# Fitting a helical minibinder to an AsnC family regulator

The site on this AsnC family transcriptional regulator from Bacillales posed a problem of mixed chemistry. A largely polar helix, a short loop and a strand lay side by side, so a binder had to cover scattered nonpolar surfaces while finding partners for amides, hydroxyls and exposed backbone.

Target sequence: MNKLHLNKVACRIVNKSNRLDQIDYQILSILKENSRIPISAIAKKIHMSQPAVKERLIKMEESKVIDEYTLNLGETIQGMITFILLKTSMCMEVEKFCKDHKNVVDLHRISGDDNYLLKVSTKDTDELTNFQQQLVKYGPSKSLIRTKRIFEDNYSLMD

Starting binder, 66 residues: SEEEYRSLYKKLQKKQQEYNLKEQRAYEAYMKSGGSDEVKKEVKKIFRKNNEEIVEEVIKLEEASQ

A model of the two together, with the target as the first chain:
């Protein structure tokens, strides 16, 4: 049982997901649905002791499988969201500009002619205009205002 | 209605294409001028007008989806 379980999961997951097994994925799926669930309820759902569940959670936190616990803000709190594709040769400068900028929610370097994708949060069009003016010196951009949020962060947890 | 929604969406897509072209031209004008104060004012006007027009169409689209 334990050797067979480890061999099957370890071969495919150890290289990519830091030695996760089926029980770890069950815990992650439960947390994805409700991250405020108490350990006692997790243990009950998967028929394990609370110390065993806690040990697995600590290992996942230490290994950054669980990177952090946070919250998703509602759409009305997020403000006006704009996705910006940027083509720039000033990579280090753009990354520094964006890192602590209050309006930049996400920054990604991507493949293609446009090498950055920004997610920008502003309270109105005036704030967006001011941000775009600050950004223009780095390169041409394509700004796409989000019309509706359908869903975000809907990762599939296998097994 | 579904026809109204589709018509508004096509209008939004057309305005977005114009928006993208104007953003490219704003960058080119900024670089040619070295960021002169006069060009900065014109670039800001372009971004402001584009943003206001797109948001207006987004609002219409949202109302039609109700």
């Amino acid at each position: 049982m334990n050797k067979l379980h480890l061999n099957k999961v370890a071969c495919r997951i150890v290289n990519k997901s830091n030695r996760l097994d089926q029980i770890d994925y069950q815990i992650l799926s439960i947390l994805k649905e409700n991250s405020r669930i108490p350990i006692s309820a997790i243990a009950k759902k998967i028929h394990m002791s609370q110390p065993a569940v806690k040990e697995r959670l600590i290992k996942m936190e230490e290994s950054k499988v669980i990177d952090e616990y946070t919250l998703n803000l509602g759409e009305t709190i997020q403000g006006m969201i704009t996705f910006i594709l940027l083509k720039t040769s000033m990579c280090m400068e753009v990354e520094k500009f964006c890192k602590d900028h209050k309006n930049v929610v996400d920054l990604h370097r991507i493949s293609g002619d446009d090498n950055y994708l920004l997610k920008v949060s502003t309270k109105d069009t005036d704030e967006l205009t001011n941000f775009q003016q600050q950004l223009v010196k780095y390169g041409p951009s394509k700004s796409l205002i989000r019309t509706k949020r359908i869903f975000e962060d809907n990762y599939s947890l296998m097994d | 209605s579904e026809e109204e929604y589709r018509s508004l969406y096509k209008k939004l897509q057309k305005k977005q294409q114009e928006y993208n072209l104007k953003e490219q031209r704003a960058y080119e004008a900024y670089m040619k001028s070295g960021g002169s104060d006069e060009v900065k004012k014109e670039v800001k006007k372009i971004f402001r007008k584009n943003n206001e027009e797109i948001v207006e169409e987004v609002i219409k689209l949202e109302e039609a989806s109700q």

All structures and outcomes here were computed, and no affinity was measured.

In the starting model, the binder's first helix ran along the target's V136 to L144. Its second helix faced the target's helical stretch from T125 to Q133 and reached I145 and T147. Each variant was built on, and compared with, the best design so far, called the current lead. All edits were in the binder.

## 1. V43I

V43, in the second helix, had no persistent contact with the target. With isoleucine there, predicted affinity rose, and the variant became the current lead. I43 made no lasting contact either, and the binder's F47 lost touch with the target's T129. The contacts did not explain the gain, though the extra methylene may have helped the binder's own packing.

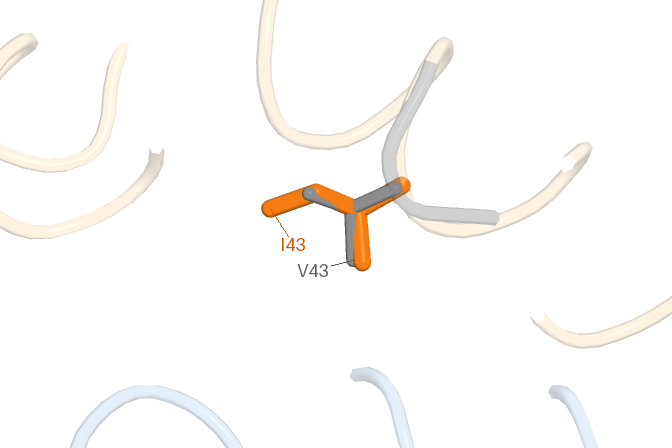
V43I, with the old side chain in gray and the new one in orange; target residues, blue in the close-ups, are too distant to appear here. In every panel, a dashed line is a polar contact in that particular model; only those that persist from model to model count as bonds in the text.

## 2. K40W + F47L + N51Q

In the second helix, the backbone of K40 hydrogen-bonded to the target's Q133, and F47 lay against Q132 and Q133. N51 contacted T125 and L128 and hydrogen-bonded to T129 and Q132. The modelled interface deteriorated sharply, and the edits were dropped. W40 spread over Q132, Q133 and V136 without the backbone bond, L47 only grazed the target, and Q51 reached I145 but lost the bond to T129. The new nonpolar contacts apparently could not offset these losses, though no single edit could be blamed.

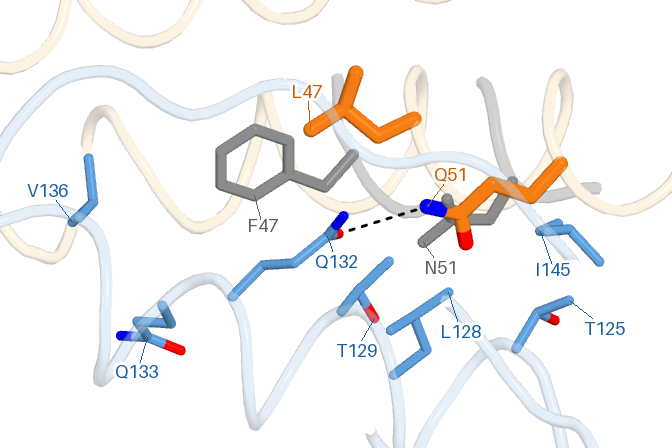
N51Q and F47L beside the target's T125, L128, T129, Q132, Q133, V136 and I145.

## 3. R48V + N51K + V58L

R48 formed a salt bridge with the target's D126, N51 bonded to T129 and Q132, and V58 rested on T147. Predicted affinity fell steeply, so the current lead stood. V48 touched T129 but could not replace the charge pair. K51 kept only the bond to Q132, while L58 added contact with I145. The binder's Y19 also lost its bond to Q132. The missing polar pairings were a plausible cause, but their effects were not separated.

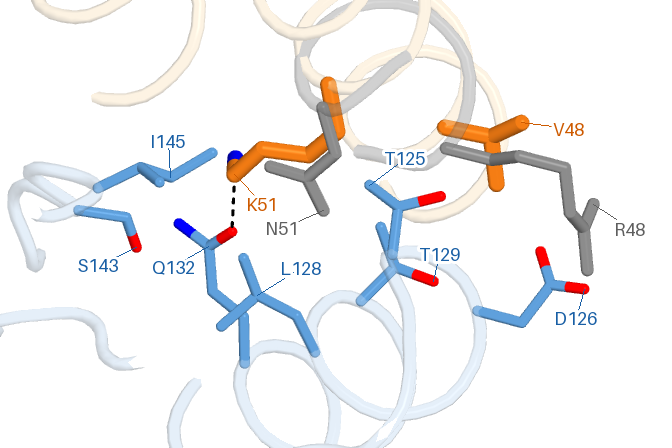
N51K and R48V with target residues including T125, D126, T129 and Q132.

## 4. L12I

L12, in the first helix, only brushed the target's T147. The edit was predicted to impair binding and was not kept. I12 had no stable target contact, and the binder's Y19 lost its bond to Q132, although its L61 gained contact with T147. Isoleucine branches close to the backbone and may have shifted how the helix sat.

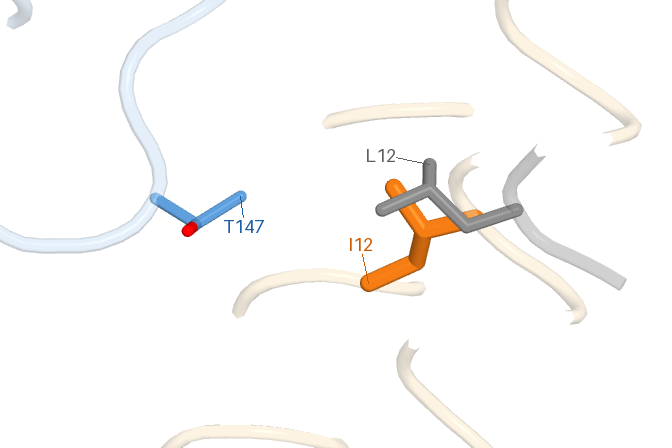
L12I near the target's T147.

## 5. A26V

A26, in the first helix, made slight contact with the target's V136. Predicted affinity was essentially unchanged, and alanine stayed. Valine still only skimmed V136, so the added bulk seemed to bury little more surface. Elsewhere in the binder, F47 regained T129 and E23 lost a hydrogen bond to Q132.

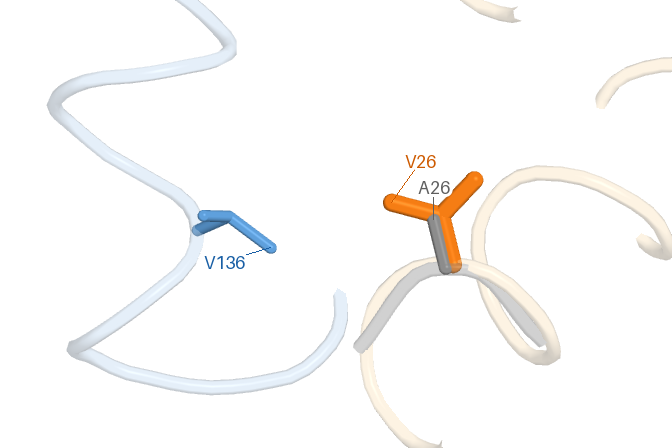
A26V next to the target's V136.

## 6. F47L

The ring of F47 lay across the target's Q132 and Q133. Leucine made the modelled interface deteriorate and was discarded. L47 retained Q132 alone, suggesting that a flat ring covered these glutamines better than a smaller, branched group. The loss was milder than in variant 2, so the other edits there had probably added to the damage.

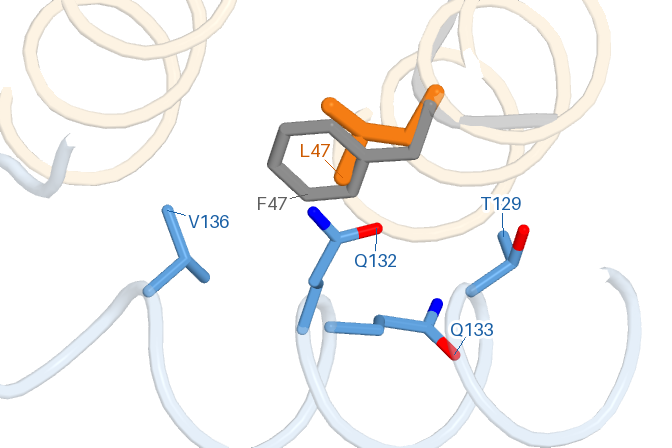
F47L facing the target's T129, Q132, Q133 and V136.

## 7. E52Y

E52, in the second helix, placed its negative charge near the target's D126, also negative. Tyrosine left predicted binding about the same and was not adopted. Y52 contacted T125 and D126 and hydrogen-bonded to the latter. Although this looked like better chemistry, water and the nearby R48 of the binder may already have softened the repulsion.

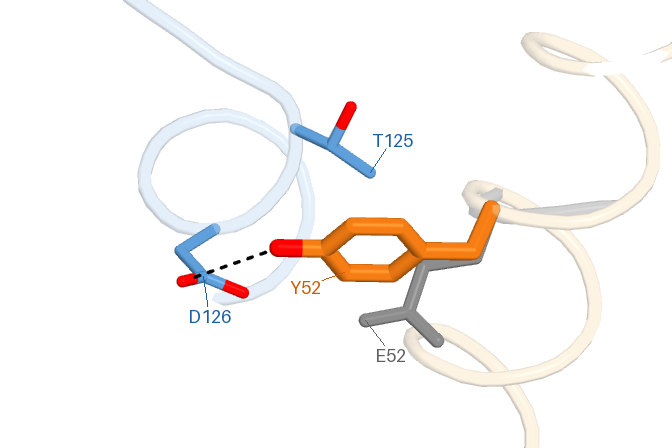
E52Y alongside the target's T125 and D126.

## 8. Y27L

Y27, in the first helix, covered the target's loop at G139 and P140. With leucine, predicted affinity fell heavily, and tyrosine was retained. L27 touched V136 and P140 but left G139, while the binder's Y19 and E23 both lost their bonds to Q132. Glycine exposes a flat stretch of backbone, which probably suited a ring better than a branched aliphatic chain.

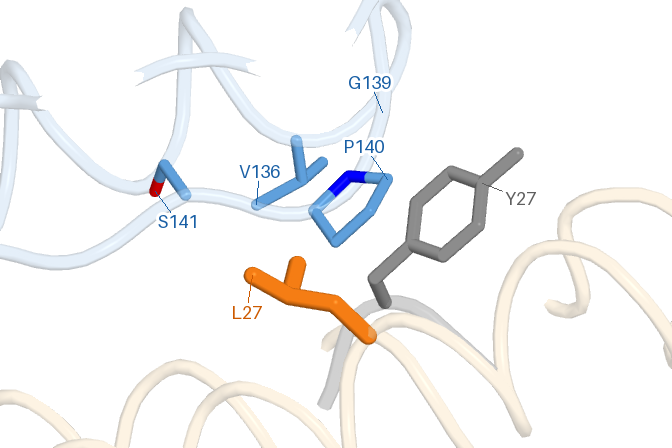
Y27L against the target's V136, G139, P140 and S141.

## 9. N51T + V58N + E62Y

N51 hydrogen-bonded to the target's T129 and Q132 while touching T125 and L128. Further along the helix, V58 met T147 and E62 just reached it. This combination was predicted to impair binding severely and was set aside. T51 kept only T125, N58 still met T147, and Y62 made no sustained contact. Threonine was probably too short to make asparagine's bonds, although the other edits could have contributed.

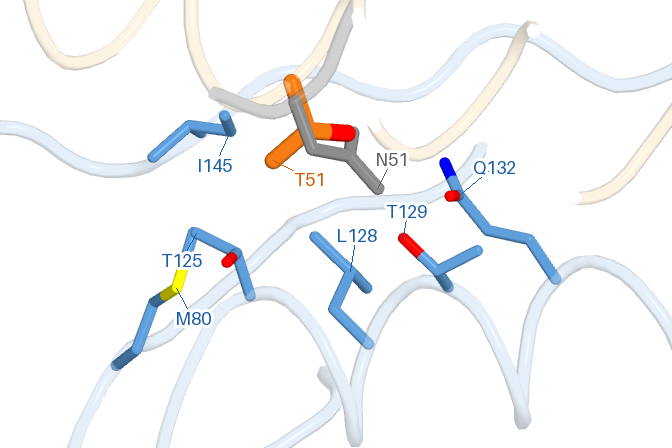
N51T among the target's M80, T125, L128, T129, Q132 and I145.

## 10. K40Q

K40 engaged the target's Q133 through its backbone. The modelled interface improved with glutamine, making this the current lead, with V43I carried along. Q40 made the same backbone bond, and no other contact changed. Removing a positive charge may have helped, but the contacts offered no explanation.

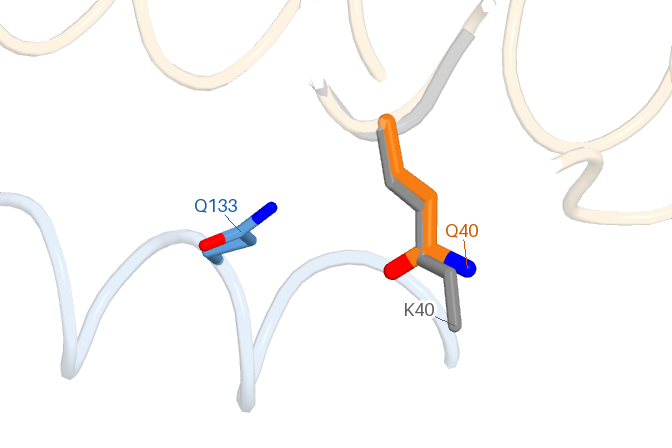
K40Q beside the target's Q133.

## 11. Y27H

In the current lead, Y27 lay over the target's V136, G139 and P140. Predicted affinity held about level with histidine, so tyrosine remained. H27 stayed against G139 and P140 and hydrogen-bonded to the backbone of V136 and G139. Set beside the leucine result, this suggested that a flat ring with a polar group mattered more than hydrophobicity alone.

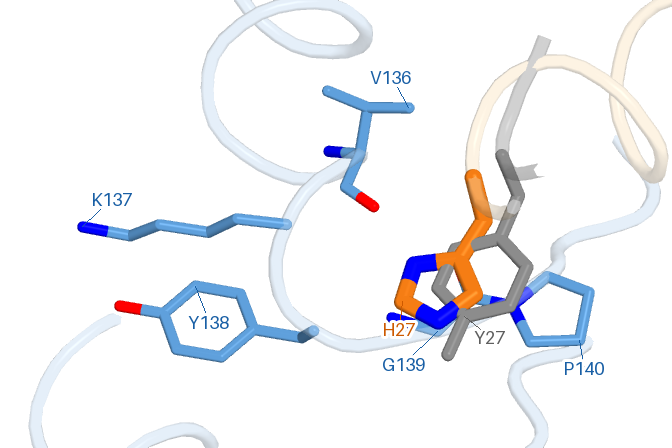
Y27H at the target segment from V136 to P140.

## 12. V55R

V55, in the second helix, rested against the target's T125. Arginine made no appreciable difference to the modelled interface and was not carried forward. R55 preserved that contact and extended to M80 but formed no salt bridge. The position seemed to have room for a long side chain without rewarding it.

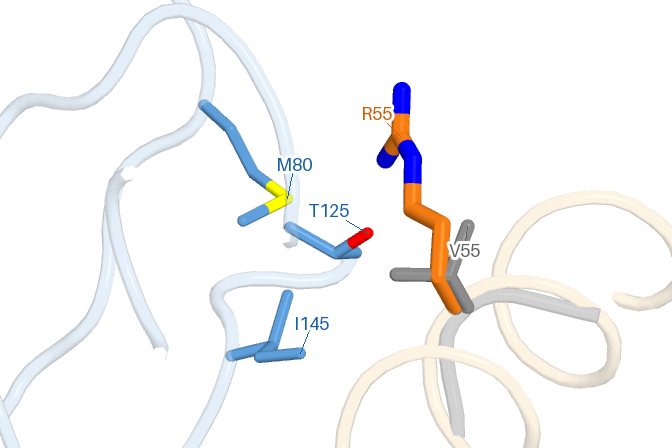
V55R near the target's M80, T125 and I145.

## 13. E23S + Q40H + K44S

E23, in the first helix, lay along the target's S141 to S143, hydrogen-bonding to Q132 and to both the side chain and backbone of S143. Q40 made its backbone bond to Q133, while K44 touched Q133 and bonded to N130. Predicted affinity fell a long way, leaving the current lead in place. S23 scarcely reached S141. H40 and S44 still contacted Q133, but the N130 bond was gone. Losing the hold on the strand was a likely contributor, though it was not tested alone.

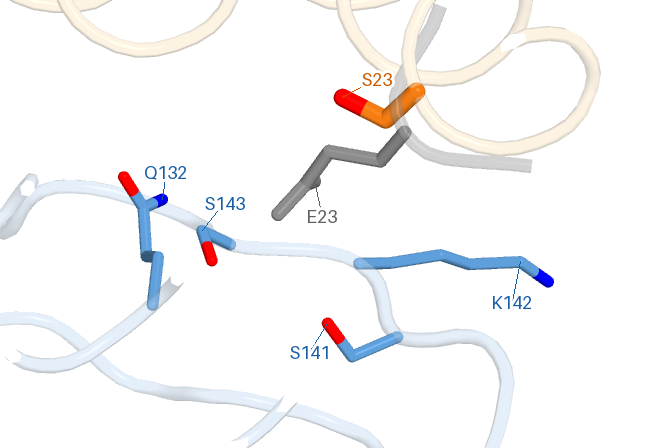
E23S opposite the target's Q132, S141, K142 and S143.

## 14. E23Q + V58I + L61I

E23 bonded to the target's Q132 and S143, V58 sat on T147, and L61 lightly touched T147. Together the edits were predicted to improve binding, and all three entered the current lead. Q23 kept the strand contacts and both kinds of bond to S143, though not the bond to Q132. I58 spanned I145 and T147, while I61 had no regular contact. A neutral amide is cheaper to bury than a carboxylate, and isoleucine offers more nonpolar surface than valine. Either could have helped, but no edit was isolated.

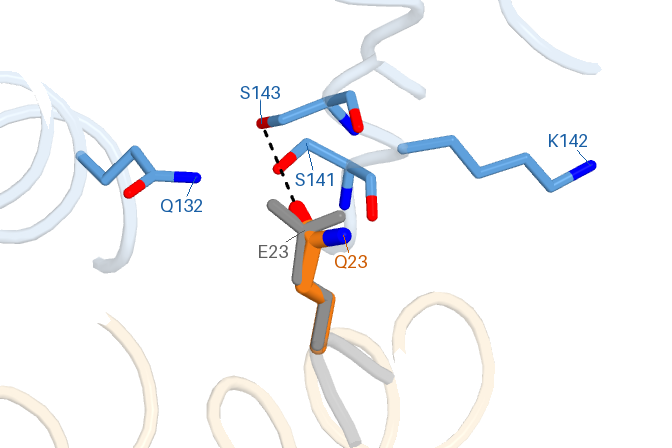
E23Q with the target's Q132, S141, K142 and S143.

## 15. L12Y + Y27P + E52Y

L12 was at the fringe of the target's T147, Y27 covered V136, G139 and P140, and E52 sat near D126. The modelled interface deteriorated greatly, and none of the edits was kept. Y12 found no consistent partner, Y52 again bonded to D126, and P27 touched the same residues as tyrosine had. Proline lacks an aromatic ring and a backbone NH, so it may have fitted poorly and distorted the helix. E52Y had been neutral on an earlier lead, pointing toward the other two edits without separating them.

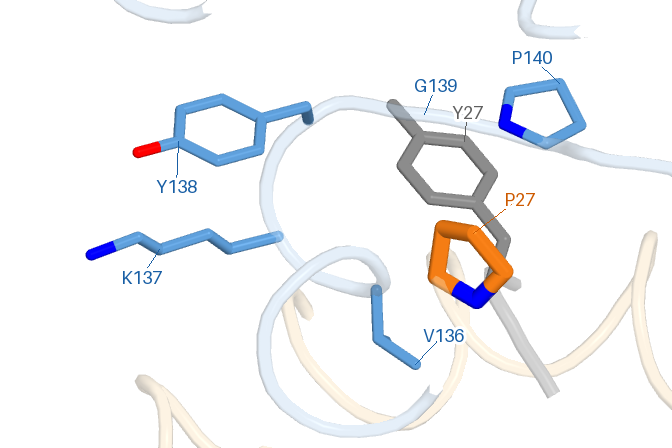
Y27P by the target's V136, K137, Y138, G139 and P140.

## 16. F47Q

F47 now spanned the target's T129, Q132 and Q133. Predicted affinity fell with glutamine, and phenylalanine stayed. Q47 touched Q132 and hydrogen-bonded to Q133, but no longer covered T129. The binder's Q23 also lost contact with S141, K142 and the S143 backbone. As with leucine, the likely shortfall was the ring's broad surface, for which a new hydrogen bond did not compensate.

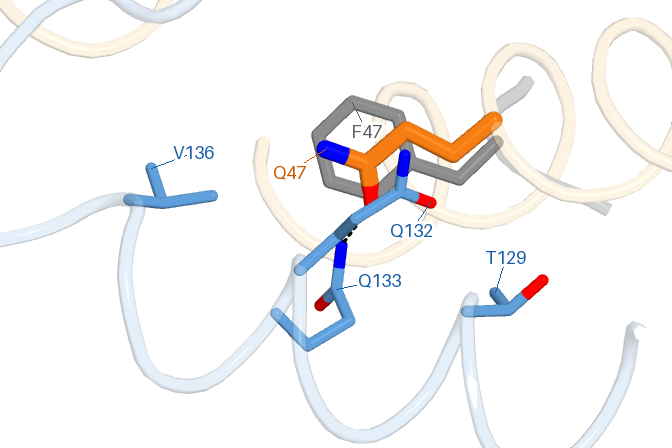
F47Q over the target's T129, Q132, Q133 and V136.

## The resulting design

The best design was variant 14, carrying E23Q + K40Q + V43I + V58I + L61I. Its predicted binding was far better than that of the start, and its interface was modelled with confidence.

Final sequence: SEEEYRSLYKKLQKKQQEYNLKQQRAYEAYMKSGGSDEVQKEIKKIFRKNNEEIVEEIIKIEEASQ

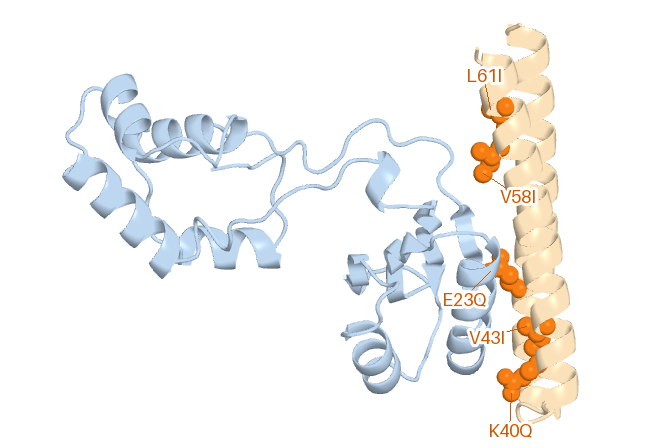
The final complex, with the target in pale blue, the binder in pale orange and the side chains that differ from the start as orange spheres.

## What this target wants from a binder

The clearest preference in the predictions was for two rings on the binder: tyrosine or histidine at 27, over the target's G139 and P140, and phenylalanine at 47, across T129, Q132 and Q133. Leucine fell short at both positions, as did glutamine at 47.

Around these, the predictions favored polar side chains of matching length: glutamine or glutamate at 23 to reach the target's S143, and asparagine at 51 to bridge T129 and Q132. The best design also kept R48 paired with the target's D126 and K44 bonded to N130, and placed I58 over I145 and T147. These assignments were less certain, because those positions changed only in combinations.

At the margins, the models favored Q40, I43 and the original L12 for reasons the contacts left unclear, while the edits at 26, 52 and 55 gained nothing. Overall, the predictions argued against proline within the first helix, against shortening the side chains at 23 and 51, and against giving up an established ring or polar pairing for a new contact elsewhere.